Biochemist: This site on a bacterial DUF3892 domain-containing protein mixes aromatic, charged and small polar side chains across strands and loops. How does an antibody Fv cover the greasy parts while satisfying the polar ones?

The target is: MANSVQIKCINRTERMSPHERITHVGGYVSSQWKITLNDAIGKIESGERAFFVQAHRRTVGVIVAVSPSGKKYLKTESDGDQPDTLLRLPECP

The starting Fv is: VH: QITLKESGPTLVKPTQTLTLTCTFSGFSLTGIDIGVSWIRQPPGKALEWLASIGGNDMKHYNPSLKSRLTVTKDTSKNQVVLTMTNMDPVDTATYYCARGTFKGLDYWGQGTLVTVSS VL: DIQMTQSPSSLSTSVGDRVTITCRASQDIYGVLAWYQQKPGKAPKLLIYDADKLQSGVASRFSGSGSGTDFTFTISSLQPEDVATYFCQQEWGTSSTFGQGTKLEIK

The predicted pose of the binder on its target:
Amino acid sequence: MANSVQIKCINRTERMSPHERITHVGGYVSSQWKITLNDAIGKIESGERAFFVQAHRRTVGVIVAVSPSGKKYLKTESDGDQPDTLLRLPECP
Amino acid sequence: QITLKESGPTLVKPTQTLTLTCTFSGFSLTGIDIGVSWIRQPPGKALEWLASIGGNDMKHYNPSLKSRLTVTKDTSKNQVVLTMTNMDPVDTATYYCARGTFKGLDYWGQGTLVTVSS
Amino acid sequence: DIQMTQSPSSLSTSVGDRVTITCRASQDIYGVLAWYQQKPGKAPKLLIYDADKLQSGVASRFSGSGSGTDFTFTISSLQPEDVATYFCQQEWGTSSTFGQGTKLEIK
């Protein structure tokens, strides 16, 4: 709760797999904060930080998942096998 | 109790560099969910955002002033420092520091009036 | 750079009246907008964040609404202690922008 931070935007690349499209996650504290996907994964796995998104009046947690190619990525707890909720977020400026 | 306080010179001559320190207590400037911003207000005029620095040391500057501004922090001292070069009489204003969270600027210092004149 | 246009620049009305102040952003700011109250000689005080969420300890007569580029701040029933200048602020981009302010007075 006190360590949970809202992701409000992402950066993305037009790569082949939806699992690999997200390059950064970001949010806003007096202005933008933004970290790489790998930094966010590291913070979750170490227990340093939890992340969430706001989707249709709901707060949904963000988790680390593994793609079919074996690469780590982020998705929400409510997502299937792709990070669909995160991919709908606006681009971080 | 969260507090912030601005300190530095109150009178500066044109062309000089202004250095202001924000000393805060009641929170640590660490992590991605917290930051400190500098805002100024000329007498009787609007608020103008100058710069922000996050707990992860990410920095942002007002683009119209970016060449004149530097913001740094010293987390061991609970301080943020703003430097503004080439001061001009139009830069006369009250300068504030404020804590930022995802809820906006929720705690402000009292402000310090900086007058720029010959 | 995101421009914030606030209106009106000043407003004089009576105790008990409904007050409406607007801010328009030059582009979508995805609801990352705050409203501040500033009394003479004092630092601004945060009232509303994320366009419509009331800060802790702020009276319920204050509210905010809007999305996209158009945002509204409302005082449902003006009280004498609400005499102040009000500012909106966007923080969605890599820079932050305040509106020019609305000076609110009582007739």
């Amino acid at each position: 709760m006190a360590n949970s931070v809202q992701i409000k935007c992402i950066n993305r690349t037009e790569r082949m797999s939806p699992h690999e499209r997200i390059t950064h996650v970001g949010g806003y504290v007096s202005s933008q904060w933004k970290i790489t996907l790998n930094d966010a994964i590291g913070k979750i796995e170490s227990g340093e930080r939890a992340f969430f998104v706001q989707a249709h009046r709901r707060t949904v947690g963000v988790i680390v998942a593994v793609s079919p190619s074996g690469k780590k990525y982020l998705k929400t707890e409510s997502d299937g096998d792709q990070p669909d909720t995160l991919l709908r977020l606006p681009e971080c400026p | 109790q969260i507090t912030l306080k601005e300190s530095g010179p109150t009178l500066v001559k044109p062309t000089q560099t202004l250095t202001l320190t924000c000393t805060f207590s009641g929170f640590s400037l660490t992590g991605i969910d917290i930051g400190v911003s500098w805002i100024r207000q000329p007498p009787g005029k609007a608020l103008e955002w100058l710069a922000s620095i996050g707990g992860n040391d990410m920095k942002h500057y007002n683009p119209s002033l970016k060449s004149r501004l530097t913001v740094t922090k010293d987390t061991s001292k609970n301080q943020v420092v703003l430097t503004m070069t080439n001061m001009d009489p139009v830069d006369t204003a009250t300068y504030y520091c404020a804590r930022g969270t995802f809820k906006g600027l929720d705690y402000w210092g009292q402000g310090t009036l900086v007058t720029v004149s010959s | 750079d995101i421009q914030m246009t606030q209106s009106p620049s000043s407003l004089s009305t009576s105790v008990g009246d409904r007050v409406t102040i607007t801010c328009r952003a030059s582009q979508d700011i995805y609801g990352v907008l705050a409203w501040y109250q500033q009394k003479p000689g004092k630092a601004p005080k945060l009232l509303i964040y994320d366009a419509d969420k009331l800060q802790s300890g702020v009276a319920s007569r204050f509210s905010g609404s809007g999305s996209g580029t158009d945002f509204t701040f409302t005082i449902s029933s003006l009280q004498p202690e609400d005499v102040a200048t009000y500012f909106c602020q966007q923080e969605w981009g890599t820079s932050s922008t305040f509106g020019q302010g609305t000076k609110l007075e009582i007739k």

Structural biologist: Every structure and outcome here is computed, with no measurement behind it. H: and L: mark the antibody's heavy and light chains, unprefixed residues are the target's, and numbering is sequential along each chain. Initially, H:Ile32 sits against Trp33, Ile35 and Phe51, and L:Trp92 against Tyr28, Pro90 and Pro93. Salt bridges join H:Asp33 to Arg49 and L:Asp50 to Lys8.

Biochemist: What does H:Phe102 to Glu do in CDR-H3?

Structural biologist: The modelled interaction gets stronger, and the mutation stays. Phenylalanine only grazes Tyr28 and Val29, whereas glutamate lies against Val5 and Gln6 and hydrogen-bonds to the Gln6 backbone. A polar group may suit that strand better than an underused ring.

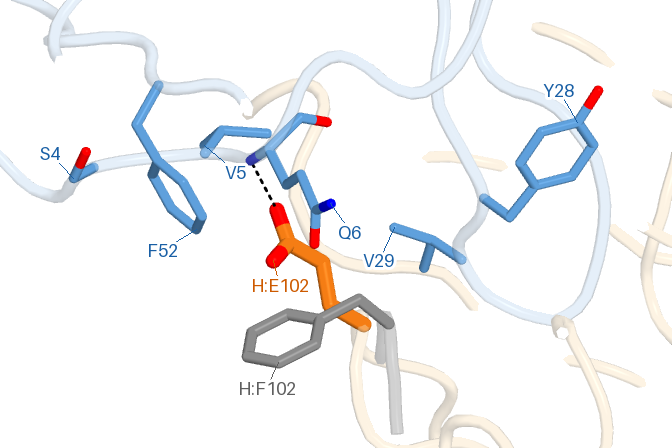
H:Phe102 to Glu near Val5 and Gln6, with the old side chain gray, the new one orange and target residues blue. Each close-up shows one of several predicted models, with close polar atoms joined by dashes; the text goes by what most predictions agree on, which may be fewer bonds.

Biochemist: And H:Asn56 to Thr, H:Gly100 to Gln and L:Ser96 to Gln together?

Structural biologist: That design is far less likely to bind, by the model. H:Asn56 originally brushes Lys34 and Ile35, and the other two brush Ser30. The glutamines might crowd that loop, but there is no reliable pose to inspect.

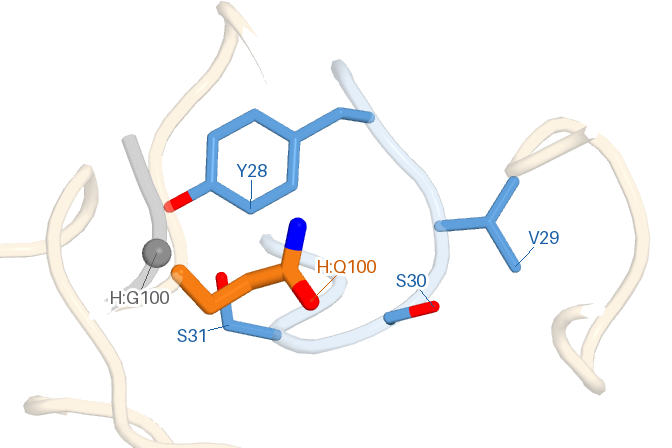
H:Gly100 to Gln, with Val29 and Ser30.

Biochemist: What about L:Glu91 to Leu in CDR-L3?

Structural biologist: It comes out ahead in the prediction and is carried forward. Leucine gives up a hydrogen bond to the Ser30 backbone but still rests against that residue, while the L:Trp92 backbone gains a bond to Tyr28. Avoiding a partly buried charge may outweigh the lost bond.

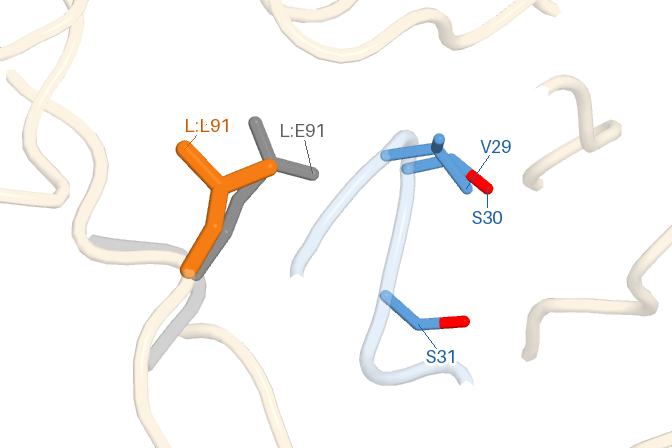
L:Glu91 to Leu beside Ser30.

Biochemist: Suppose we add H:Gly100 to Ser, L:Val32 to Glu and L:Thr94 to Gly.

Structural biologist: The modelled interaction gets much weaker. Serine meets Ser30, and glutamate keeps valine's Tyr28 contact while adding a salt bridge to Lys8. However, glycine loosens the packing against Pro93, and L:Trp92 loses its bond to Tyr28. Those losses may dominate, though no single mutation can be blamed.

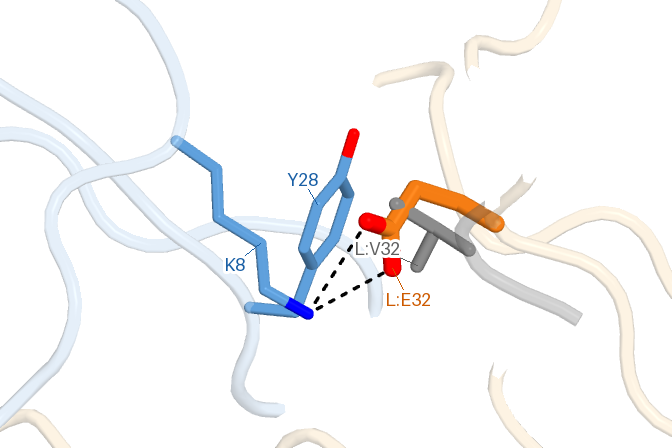
L:Val32 to Glu with Lys8 and Tyr28.

Biochemist: How does H:Ile32 to Thr fare in CDR-H1?

Structural biologist: It falls far behind in the prediction. Of isoleucine's partners, Trp33, Ile35 and Phe51, threonine keeps only Trp33. It is probably too short and polar for this hydrophobic patch.

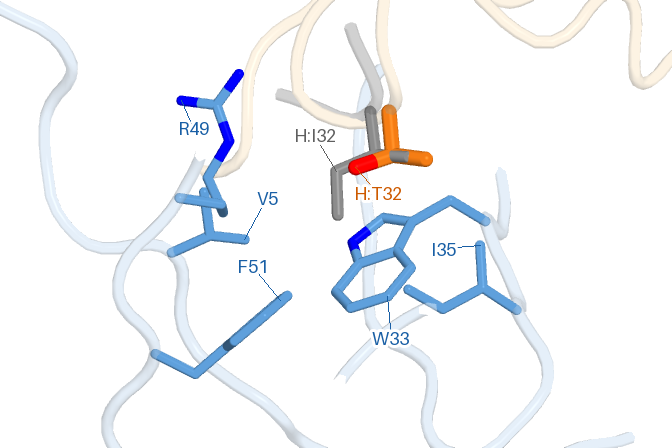
H:Ile32 to Thr with Trp33, Ile35 and Phe51.

Biochemist: What happens with H:Gly35 to Ala, L:Leu91 to Asp and L:Trp92 to Tyr?

Structural biologist: By the model, binding becomes much less likely. Alanine meets Val29 and aspartate bonds to the Ser30 backbone. Tyrosine bonds to the backbone of the target's Glu91 but lacks tryptophan's contacts with Cys9 and Pro90. Both the smaller ring and the restored charge are plausible costs.

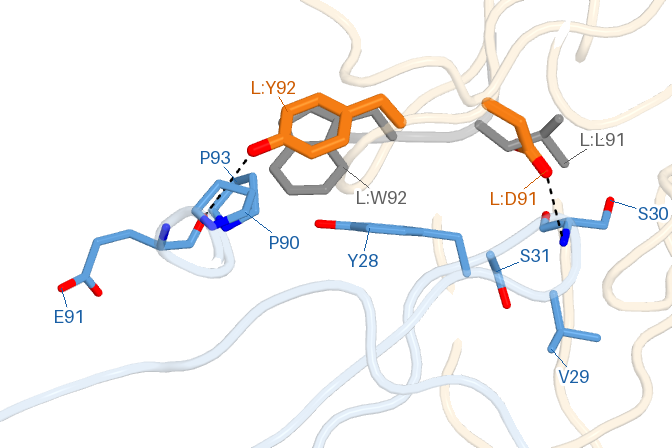
L:Trp92 to Tyr and L:Leu91 to Asp, with Tyr28, Ser30, Pro90 and Pro93.

Biochemist: And H:Ile34 to Tyr, H:Gly35 to Glu and H:Thr101 to Ser?

Structural biologist: The prediction puts this far behind the best design so far. Tyrosine, like isoleucine, hardly reaches Val29. Glutamate adds hydrogen bonds to Ser30 and Ser31, and serine a backbone bond to Ser30, but H:Ile32 loses Phe51. The new bonds may not repay stripping water from a carboxylate.

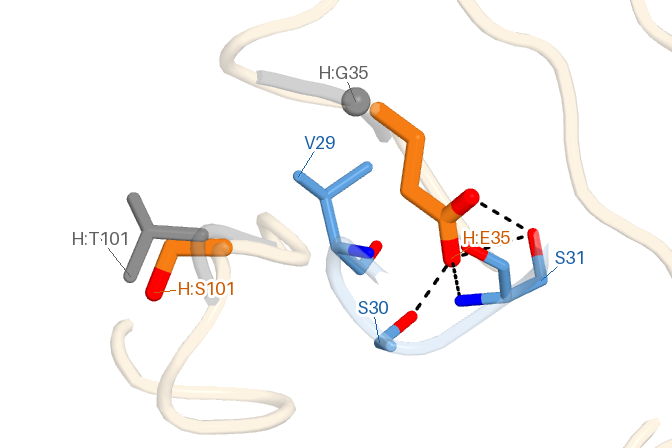
H:Gly35 to Glu and H:Thr101 to Ser beside Val29, Ser30 and Ser31.

Biochemist: What does H:Gly35 to Ala do alone?

Structural biologist: The modelled interaction is essentially unchanged, so glycine stays. Both residues merely skim the loop around Ser30. The methyl seems tolerated, which points toward the light-chain mutations in the earlier step containing it.

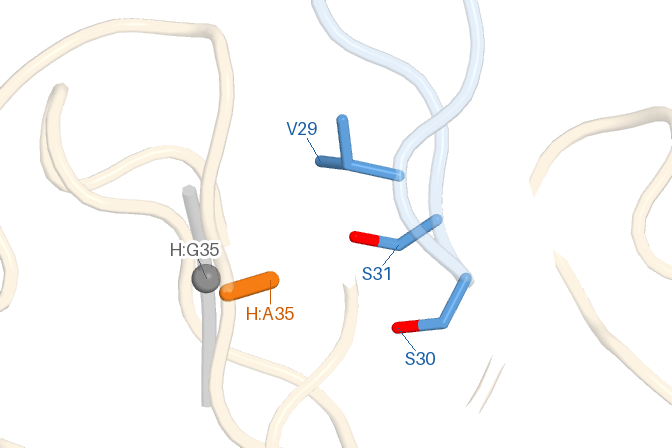
H:Gly35 to Ala near Val29, Ser30 and Ser31.

Biochemist: How about H:Met58 to Asp, H:Gly100 to Ala and H:Glu102 to Asp?

Structural biologist: That comes out behind in the prediction. H:Asp58 largely loses methionine's packing against Trp33 and Lys34. Alanine presses against Val29 and Ser30, while H:Leu105 loses its Ser30 packing. H:Glu102 makes only glancing contacts in the best design so far, as does its replacement. Lost packing could explain the result.

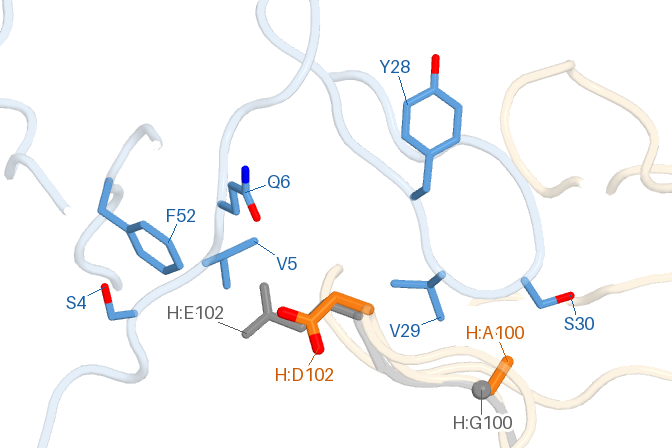
H:Glu102 to Asp and H:Gly100 to Ala, with Gln6, Tyr28, Val29 and Ser30.

Biochemist: What if we change H:Gly35 to Tyr?

Structural biologist: The modelled interaction weakens sharply. The antibody adopts a different pose, with tyrosine against Met1 and Ala2, bonding to the Met1 backbone. Presumably the ring cannot fit where glycine faces Val29 and Ser30.

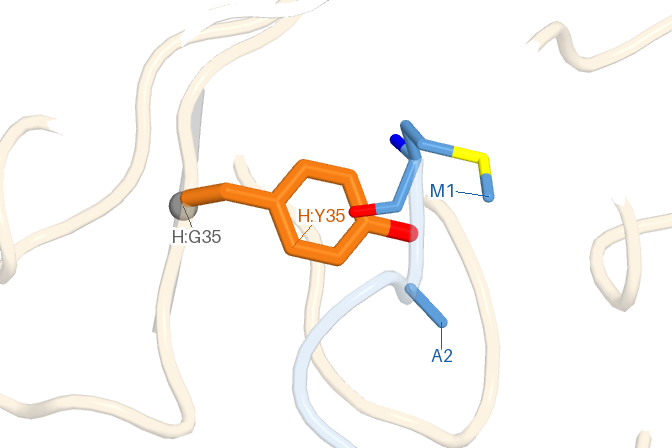
H:Gly35 to Tyr with Met1 and Ala2, the old binder superimposed on the new pose.

Biochemist: And H:Met58 to Ile in CDR-H2?

Structural biologist: It is less likely to bind, by the model. Isoleucine is also hydrophobic, yet only brushes Trp33 and Lys34. As aspartate loses the same packing, methionine's flexible reach may be what matters.

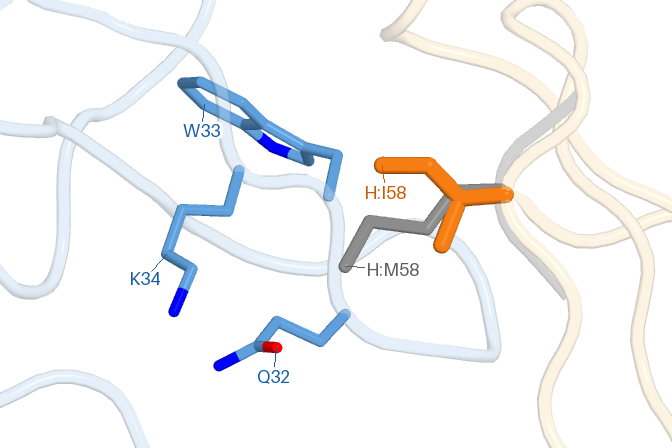
H:Met58 to Ile near Trp33 and Lys34.

Biochemist: What comes of H:Val36 to Ile, H:Thr101 to Asp and L:Tyr30 to Arg?

Structural biologist: This step lands far behind in the prediction. Both heavy-chain positions stay in marginal contact around Ser30, and arginine replaces tyrosine against Pro90. Elsewhere, H:His60 loses Ser31 and L:Trp92 loses its bond to Tyr28. The contacts do not clearly explain so large a drop.

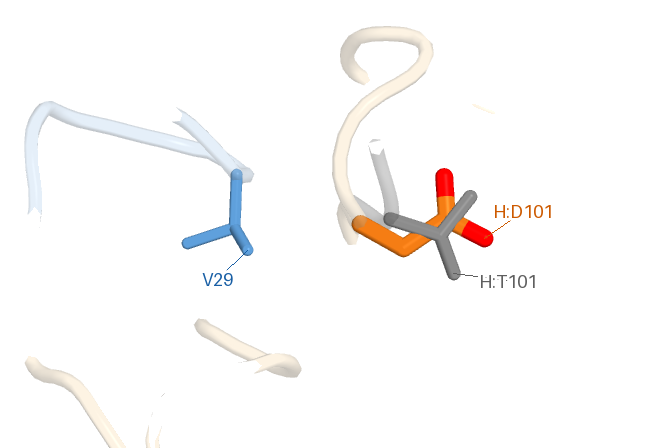
H:Thr101 to Asp beside Val29.

Biochemist: And H:Gly35 to Ala, L:Tyr30 to Met and L:Leu91 to Phe?

Structural biologist: The modelled interaction strengthens, and all three are kept. Phenylalanine retains Ser30 and adds Tyr28, methionine preserves the Pro90 contact, and alanine touches the target only lightly. Extra aromatic packing is a plausible cause, but this step does not isolate it.

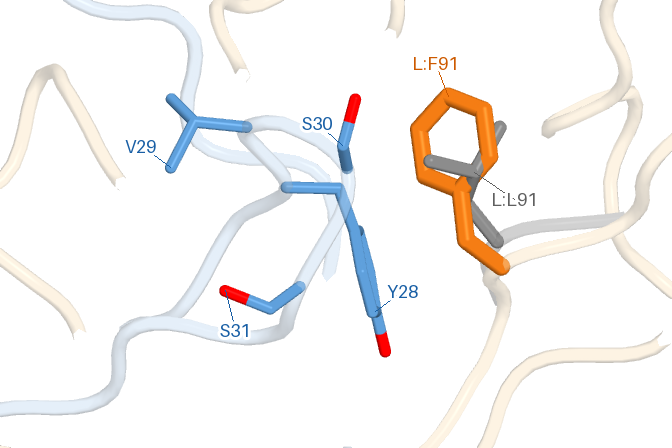
L:Leu91 to Phe with Tyr28 and Ser30.

Biochemist: What about H:Thr101 to Trp in CDR-H3?

Structural biologist: The model makes binding far less likely. Threonine now shares a backbone-to-backbone hydrogen bond with Ser30, whereas tryptophan yields no dependable pose. Its bulk may prevent that close approach.

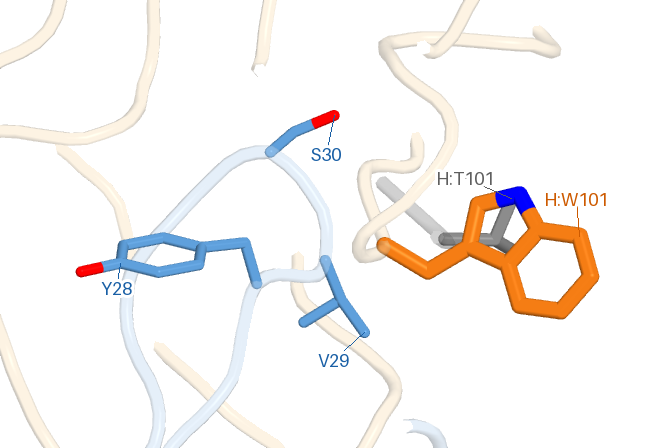
H:Thr101 to Trp overlaid on the earlier pose, with Tyr28, Val29 and Ser30.

Biochemist: And H:Ser52 to His in CDR-H2?

Structural biologist: It comes out far behind in the prediction. Serine scarcely reaches Ser30 and Ser31, while histidine bonds to the Ser30 backbone and leans on Ser31. These gains do not explain the result, though crowding is possible.

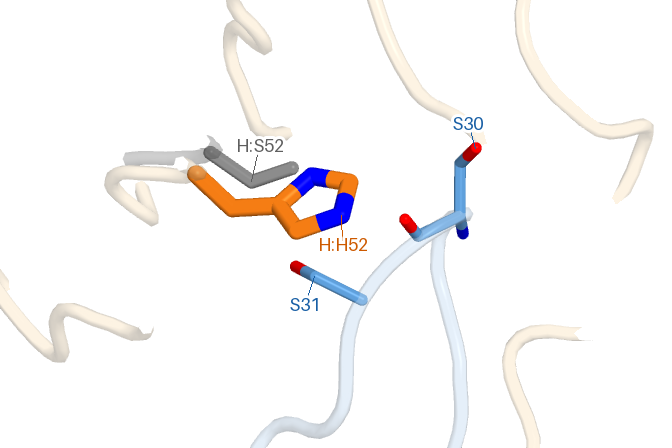
H:Ser52 to His beside Ser30 and Ser31.

Biochemist: Which design is best overall?

Structural biologist: The one carrying H:Gly35 to Ala, H:Phe102 to Glu, L:Tyr30 to Met and L:Glu91 to Phe. It comes out far ahead of the start in the prediction, with a confidently modelled interface.

Its sequence is: VH: QITLKESGPTLVKPTQTLTLTCTFSGFSLTGIDIAVSWIRQPPGKALEWLASIGGNDMKHYNPSLKSRLTVTKDTSKNQVVLTMTNMDPVDTATYYCARGTEKGLDYWGQGTLVTVSS VL: DIQMTQSPSSLSTSVGDRVTITCRASQDIMGVLAWYQQKPGKAPKLLIYDADKLQSGVASRFSGSGSGTDFTFTISSLQPEDVATYFCQQFWGTSSTFGQGTKLEIK

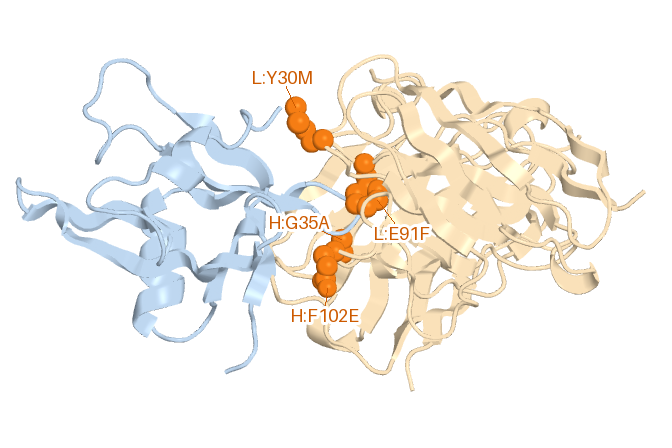
The whole final complex, with the target pale blue, the binder pale orange and side chains that differ from the start as orange spheres.

Biochemist: So what does this target want from a binder?

Structural biologist: The predictions favor hydrophobic side chains with enough reach on two patches. On one, H:Ile32 covers Trp33, Ile35 and Phe51, with H:Met58 also on Trp33. On the other, L:Trp92 spans Cys9, Tyr28, Pro90 and Pro93, joined by L:Phe91 on Tyr28 and L:Met30 on Pro90. The salt bridges from H:Asp33 and L:Asp50 persist, and glutamate is preferred to phenylalanine at H:102.

Ser30 is held by the backbones of H:Thr101, H:Gly104 and H:Leu105. Around it, the predictions favor small residues at H:35, H:52 and H:101, probably glycine at H:100, and a nonpolar residue at L:91. They argue against crowding that loop or trading hydrophobic packing for extra polar contacts.